Q: The target is an HPr-rel-A system PqqD family protein from Marinobacterium, with this sequence: MDELRWYLDFSYAEASRRWQDGAVVFHPLSGDTFELNDLADHLLCCLDGQNPQTTESLIGQAAALYVEIEELPRIVGDTLHLLQECQLVRAL

The starting binder is a nanobody, numbered sequentially along its chain: QLQLVESGGGLVQAGGSMRLSCAASRNVDSWIVGWHRQAPGKQRELVAKIYFTRTDYADSVKGRFTISRDNTKNTVYLQMNSLKVEDTAVYYCAAFFPYISIEYWGQGTQVTVSS

The two are predicted to dock like this:
């Protein structure tokens, strides 16, 4: 009951432009634009077109790629909450 | 949304000490939290920053200023020792999240160092 499950209600692939060192996403309804780095972009890619996923599932997916990020589980959680505040992800 | 509230500024004589506090409305350990200052007629400059256990300082304040935090109070401190007239400025707390280009700023607190 207390475990959040994250999902997107839009297509990230269609709403984003990606570069070698980052991404920009344009929110389709709010019109806001956000600059993202590799981790935030990766998390949105993991959720794009997928069933809702737990924070722990997303931590596991990030850990395979971002071994150099100190305190990765904490950072993934905080990133998801900030993405939610930006209305880029939702939670069940 | 993240709120930052600075306190602790005021008037101090050169050679004195002062501690600034930046109270955050939630945990900011994964944020780069920094103190910046802007003297009259000058550009805002970074003074010190903290990210988890890592700290970094502007050359002009190394050895005199110490940034630290109390995670139980969501508060970041700037201990300022051996203050100089040149340290006179409005000091701002700022938090930057390195994975999304989001930053929040406090209202600033005035520090005035008299000779």
């Amino acid at each position: 009951m207390d475990e959040l499950r994250w999902y997107l209600d839009f297509s990230y692939a269609e709403a984003s432009r990606r570069w070698q060192d980052g991404a920009v996403v344009f929110h389709p309804l709010s019109g806001d634009t956000f600059e993202l780095n590799d981790l935030a972009d990766h998390l949105l890619c993991c959720l794009d077109g997928q069933n809702p996923q737990t924070t722990e599932s997303l931590i596991g997916q990030a850990a395979a790629l971002y071994v150099e990020i100190e305190e990765l589980p904490r950072i993934v959680g905080d990133t998801l909450h900030l993405l939610q505040e930006c209305q880029l992800v939702r939670a069940l | 949304q993240l709120q930052l509230v600075e306190s602790g500024g005021g008037l101090v004589q050169a050679g004195g000490s002062m501690r600034l506090s930046c109270a955050a409305s939630r945990n900011v350990d994964s944020w780069i939290v920094g103190w910046h200052r802007q003297a009259p007629g000058k550009q805002r400059e970074l003074v010190a920053k903290i990210y988890f256990t890592r700290t970094d300082y502007a050359d002009s304040v190394k050895g005199r200023f110490t940034i630290s935090r109390d995670n139980t109070k969501n508060t970041v401190y700037l201990q300022m020792n051996s203050l100089k007239v040149e340290d006179t400025a409005v000091y701002y707390c700022a938090a930057f999240f390195p994975y999304i280009s989001i930053e929040y700023w406090g209202q600033g607190t005035q520090v005035t160092v008299s000779s």

A: Every structure and outcome here comes from computational prediction, and none is confirmed by experiment.

Q: The first candidate changes the binder's D to L at position 29 in CDR1, and Y to R at position 99 in CDR3. What happens?

A: Predicted binding is greatly reduced, with no reliable placement of the binder. Its Y99 pairs backbones with target N37 and rests against N37, L39, I69 and I75, whereas its D29 only grazes target R74. A charged arginine probably suits that largely hydrophobic patch poorly, though the two effects cannot be separated. The starting design stays as the reference, the best so far, on which candidates are built.

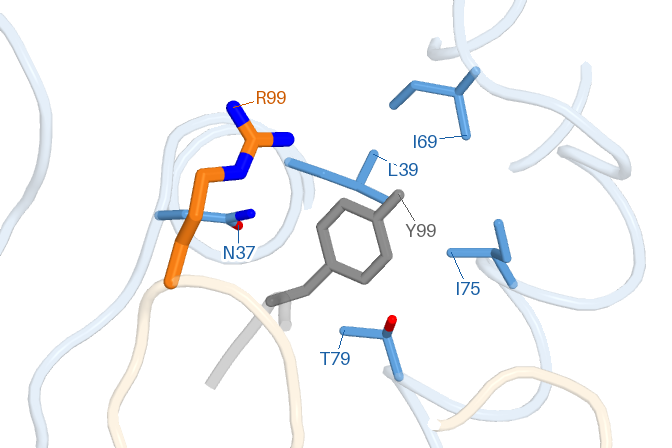
Y to R at position 99, overlaid on the reference pose, with the old side chain gray, the new one orange, and target residues including N37, L39, I69 and I75 blue. In every panel, a dashed line is a polar contact in that particular model; the description keeps to bonds found in a majority of the models.

Q: What about F to T at position 97, in CDR3?

A: This greatly reduces predicted binding. The phenylalanine lies against D78, T79 and L82 on a target helix, and with threonine no dependable complex emerges. The small polar side chain probably cannot cover the surface that the ring does.

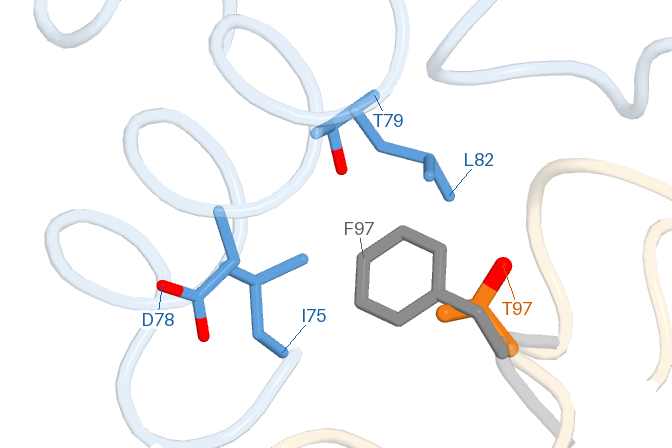
F to T at position 97, beside target D78, T79 and L82.

Q: And S to K at position 30 in CDR1, with Y to V at position 51 in CDR2?

A: Predicted binding is sharply reduced, and the binder's position becomes uncertain. In the reference, its S30 hydrogen-bonds to target D78, while its Y51 just brushes target I75. Lysine complements aspartate in charge but may be too long for this spot. The valine could also contribute.

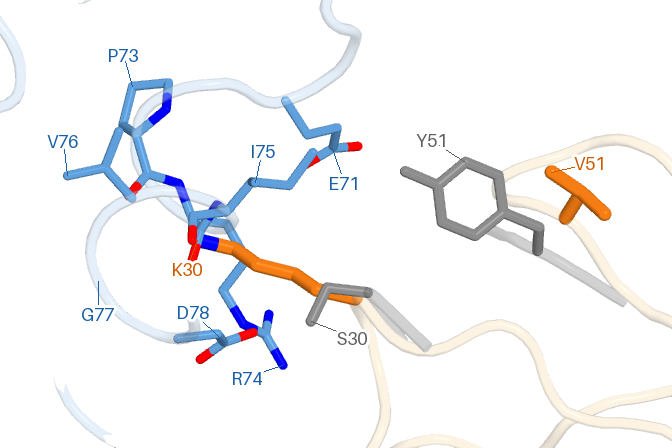
S to K at position 30 and Y to V at position 51, overlaid on the reference pose near target R74, I75 and D78.

Q: How does S to Y at position 30 fare alongside R to K at position 54, in CDR2?

A: The pair greatly reduces predicted binding. Binder S30 bonds to target D78 and binder R54 forms a salt bridge with target E70, but the new contacts are too uncertain to read. Tyrosine adds bulk, while lysine keeps arginine's charge with less reach, so either could matter.

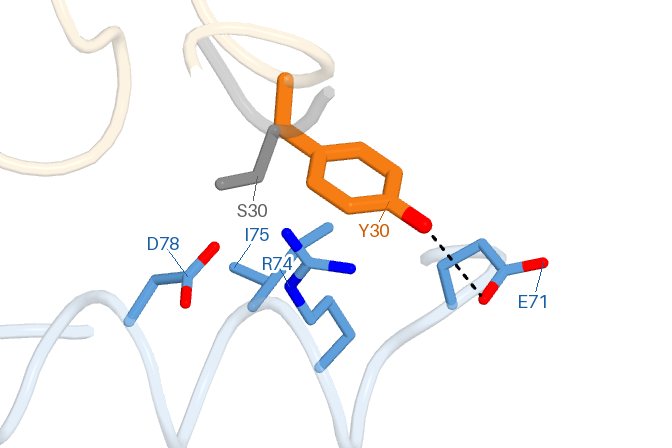
S to Y at position 30, near target R74, I75 and D78.

Q: What does S to Y at position 30 do alone?

A: Predicted binding is reduced, though less than with the pair, suggesting that the lysine at 54 adds a cost there. The binder again has no trustworthy placement. Tyrosine keeps a hydroxyl, but probably holds it too far out to reproduce serine's bond to target D78.

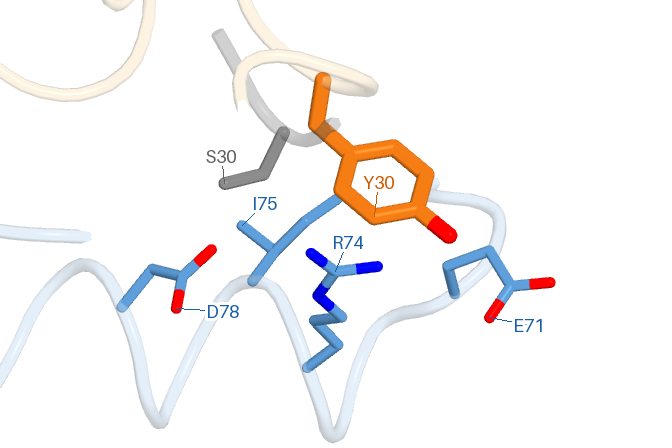
S to Y at position 30, with target E71, R74, I75 and D78.

Q: What follows from I to V at position 32, in CDR1?

A: Predicted binding is essentially unchanged. Neither side chain makes lasting contact with the target, which may be why trimming one carbon matters little. The reference keeps isoleucine.

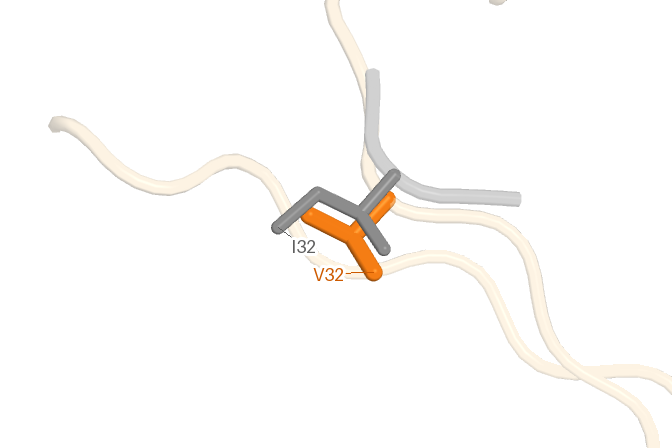
I to V at position 32, with no target residue close enough to draw.

Q: And I to T at position 100, in CDR3?

A: Here predicted binding is greatly reduced. The isoleucine nestles among target L36, L82 and L83, and the threonine candidate finds no convincing arrangement on the target. Threonine is similarly branched but smaller and polar, so it probably fills less space while offering a hydroxyl that leucine side chains cannot satisfy.

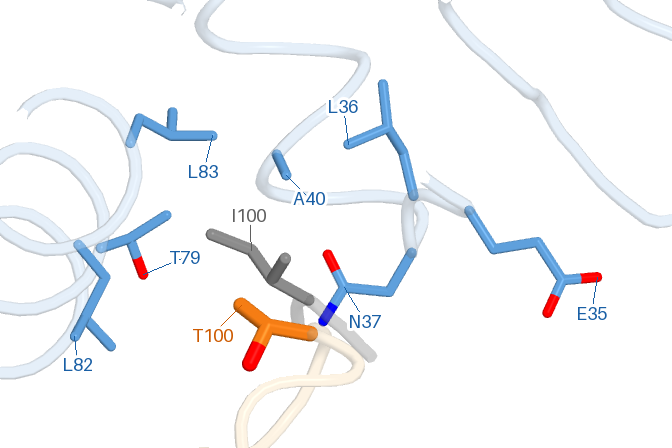
I to T at position 100, among target L36, T79, L82 and L83.

Q: Next door in CDR3, what about S to Y at position 101?

A: Predicted binding is improved. Serine contacts target E35 through packing, a backbone pairing and a further hydrogen bond. Tyrosine gives up those bonds but lies along E35, L36 and N37 of the target strand. Binder P98 also loses its backbone hydrogen bond to target N37, so the broader packing seems to outweigh the lost bonds. This candidate becomes the reference.

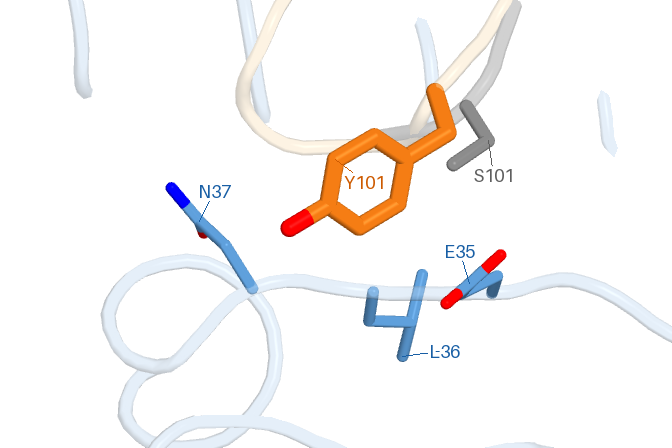
S to Y at position 101, along target E35, L36 and N37.

Q: On that reference, what does S to R at position 30 do?

A: It greatly reduces predicted binding. Serine bonds to target D78, and although arginine could in principle form a salt bridge there, no credible complex appears. Together with the lysine and tyrosine candidates, this suggests that small size matters more here than complementary charge.

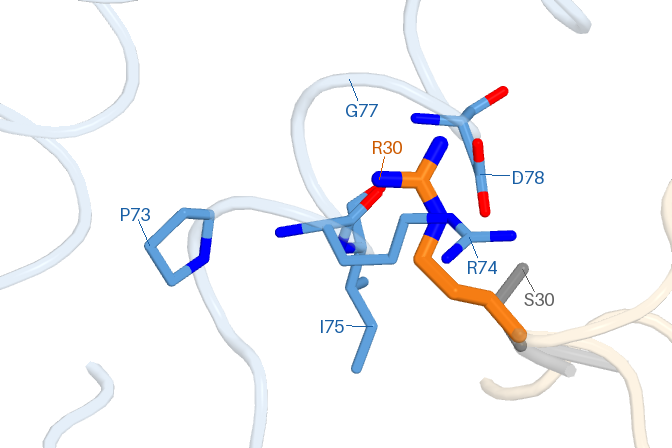
S to R at position 30, overlaid on the reference pose near target R74, I75 and D78.

Q: How about Y to L at position 99?

A: Predicted binding is strongly reduced. Tyrosine pairs backbones with target N37 and presses against N37, L39 and I75, while the leucine candidate cannot be placed with confidence. Hydrophobic character alone seems insufficient, and the ring's reach or flat shape probably matters.

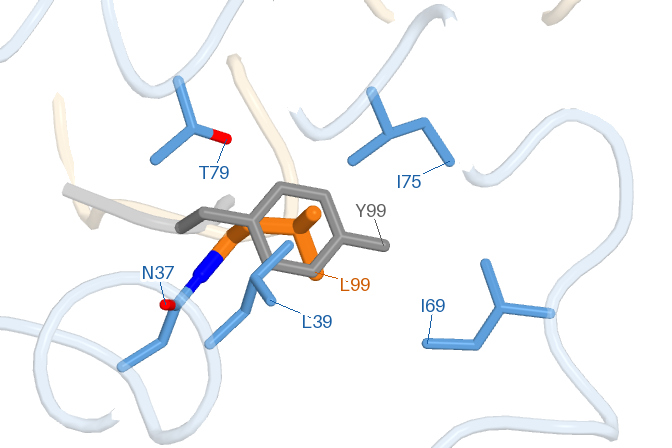
Y to L at position 99, near target N37, L39, I69 and I75.

Q: What happens with R to H at position 26, in CDR1, plus R to H at position 54?

A: Predicted binding is reduced. Binder R26 and R54 form salt bridges with target E85 and E70 respectively, whereas H26 has no consistent contact and H54 only skims E70. Histidine is shorter and mostly neutral, which plausibly explains the loss, though neither position is isolated. Backbone hydrogen bonds return from binder P98 to target N37 and from binder Y101 to target E35, without making up the difference.

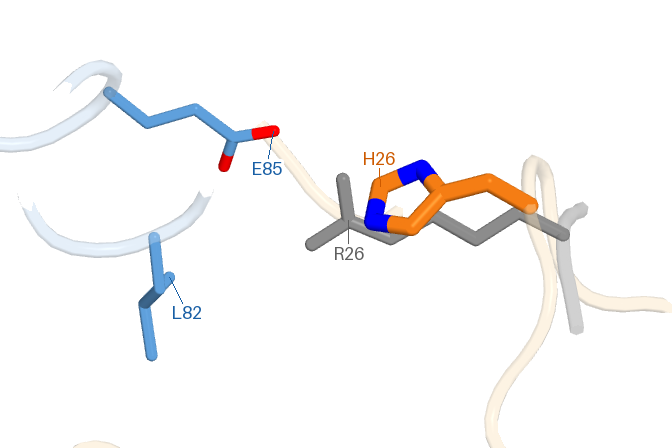
R to H at position 26, near target L82 and E85.

Q: And W to I at position 31, in CDR1?

A: The replacement greatly reduces predicted binding. Tryptophan leans on target L82, and with isoleucine the binding geometry is unresolved. The broad ring may cover that leucine or support the binder's loops in a way a smaller side chain cannot.

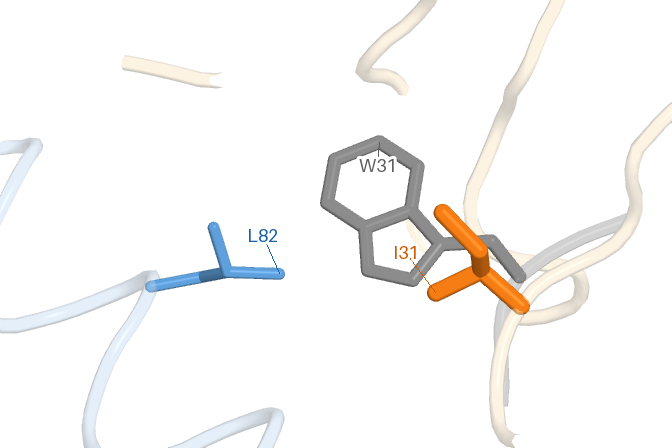
W to I at position 31, overlaid on the reference pose beside target L82.

Q: What comes of F to Y at position 97?

A: This improves predicted binding. The ring still sits against target D78, T79 and L82, and now there are hydrogen bonds to both the backbone and side chain of T79. The added hydroxyl probably anchors a ring that already fits. Binder P98 and Y101 also regain their backbone bonds to target N37 and E35. Y97 joins Y101 in the reference.

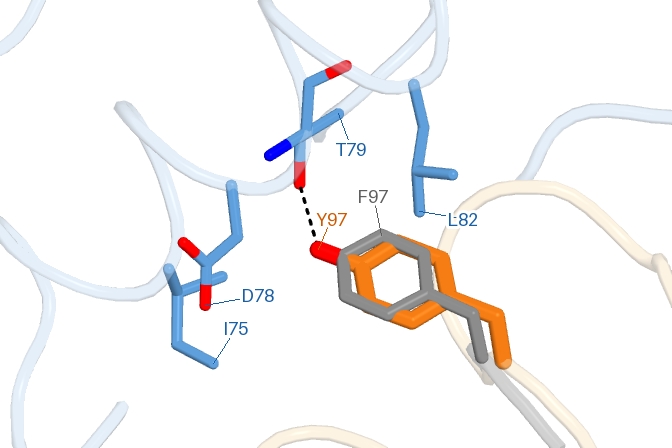
F to Y at position 97, beside target I75, D78, T79 and L82.

Q: What about D to G at position 29?

A: Predicted binding is reduced. In the current reference, the aspartate forms a salt bridge with target R74, which glycine hardly reaches. Losing the charge pair is the likely cause, and glycine may also loosen CDR1. A new contact between binder F52 and target E70 does not compensate.

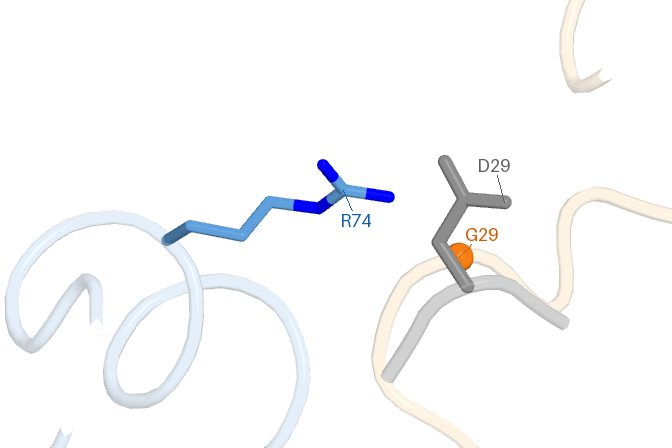
D to G at position 29, near target R74.

Q: And I to L at position 102, in CDR3?

A: Predicted binding is improved. Isoleucine makes only glancing contact with target C86, and leucine is equally marginal against target L82, so the contacts do not explain the gain. L102 is carried into the reference.

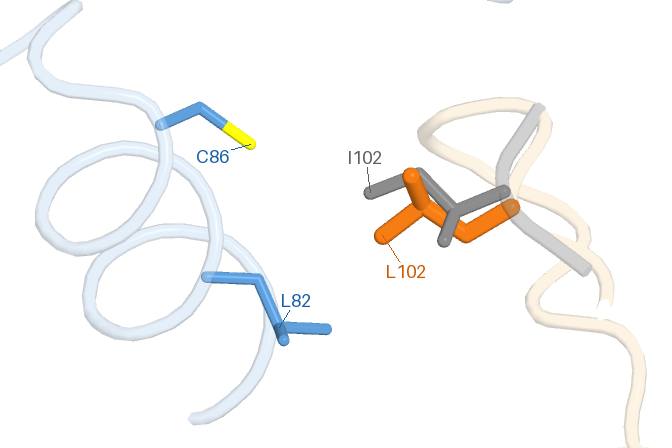
I to L at position 102, near target L82 and C86.

Q: How does N to F at position 27, in CDR1, fare with I to T at position 100?

A: Together they greatly reduce predicted binding, leaving no reliable picture of the complex. In the reference, binder N27 hydrogen-bonds to target R74, and binder I100 fits against target L36, T79, L82 and L83. The threonine causes a large loss by itself in the starting design, so the phenylalanine's effect cannot be judged.

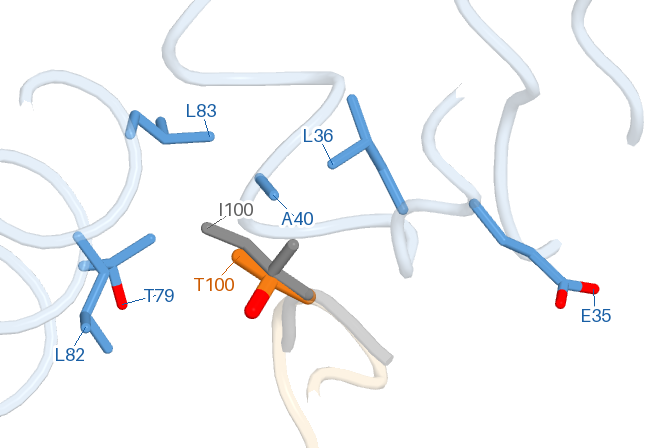
I to T at position 100, with target L36, T79, L82 and L83.

Q: What does Y to G at position 99 do?

A: Predicted binding is severely reduced, and where the binder sits is unclear. Glycine could in principle keep the backbone pairing with target N37, but has no side chain to replace tyrosine's packing against N37, L39 and I75. As with arginine and leucine, the result points to a need for the ring.

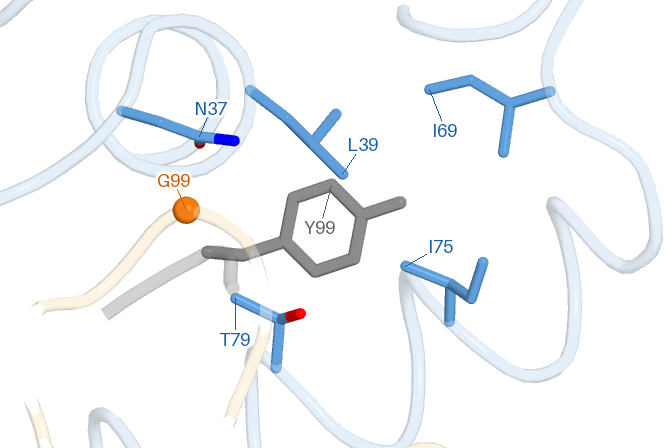
Y to G at position 99, overlaid on the reference pose near target N37, L39, I69 and I75.

Q: And P to H at position 98 with Y to N at position 101, both in CDR3?

A: With this pair, predicted binding is improved. Histidine keeps proline's backbone hydrogen bond to target N37 and adds packing and a side-chain bond to it. Asparagine gives up tyrosine's contacts with target L36 and N37 but stays against E35, bonding to that backbone through its side chain in place of the backbone pairing. Binder Y99 no longer packs against target N37. The new polar contacts may suit this strand better, though neither replacement can take the credit alone. Both enter the reference.

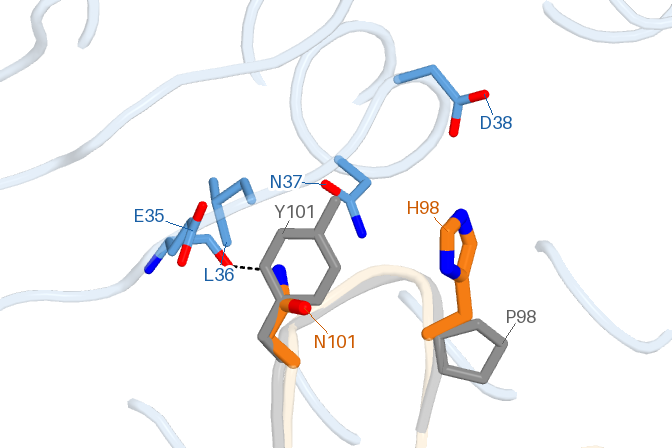
P to H at position 98 and Y to N at position 101, along target E35, L36, N37 and D38.

Q: Which design ranks highest overall?

A: This latest reference does, with predicted binding greatly improved over the start. It carries Y97, H98, N101 and L102: QLQLVESGGGLVQAGGSMRLSCAASRNVDSWIVGWHRQAPGKQRELVAKIYFTRTDYADSVKGRFTISRDNTKNTVYLQMNSLKVEDTAVYYCAAFYHYINLEYWGQGTQVTVSS

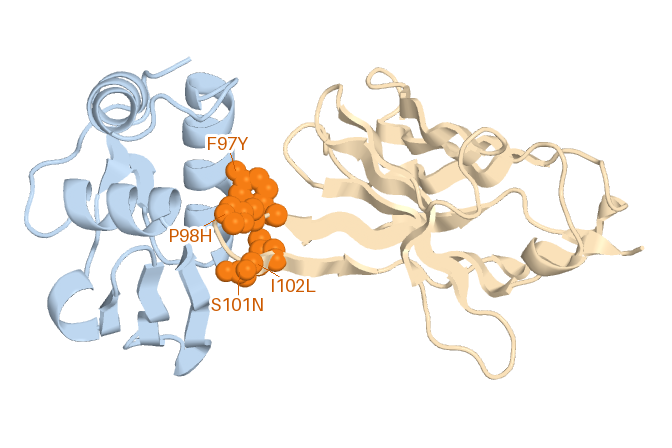
The whole final complex, with the target pale blue, the binder pale orange, and side chains that differ from the start as orange spheres.

Q: What does this target want from a binder?

A: The predictions favor a CDR3 that covers hydrophobic surface while hydrogen-bonding to the target strand from E35 to N37. That means tyrosine at 97 against target T79 and L82, tyrosine at 99 against target L39, I69 and I75, and hydrophobic isoleucine at 100 among target L36, L82 and L83. Along the strand, histidine at 98 with asparagine at 101 ranks best. Leucine is preferred at 102, for no evident reason.

In CDR1, they favor a small serine at 30 for target D78, tryptophan at 31 for target L82, and complementary charges, with arginine at 26 facing target E85 and aspartate at 29 facing target R74. Binder N27 also bonds to target R74, and binder F52 rests on target E71, R74 and I75, though neither is tested alone.

The predictions argue against smaller, nonaromatic side chains at 31, 97 or 99, threonine at 100, bulk at 30, glycine at 29, and exchanging the arginines at both 26 and 54 for histidine.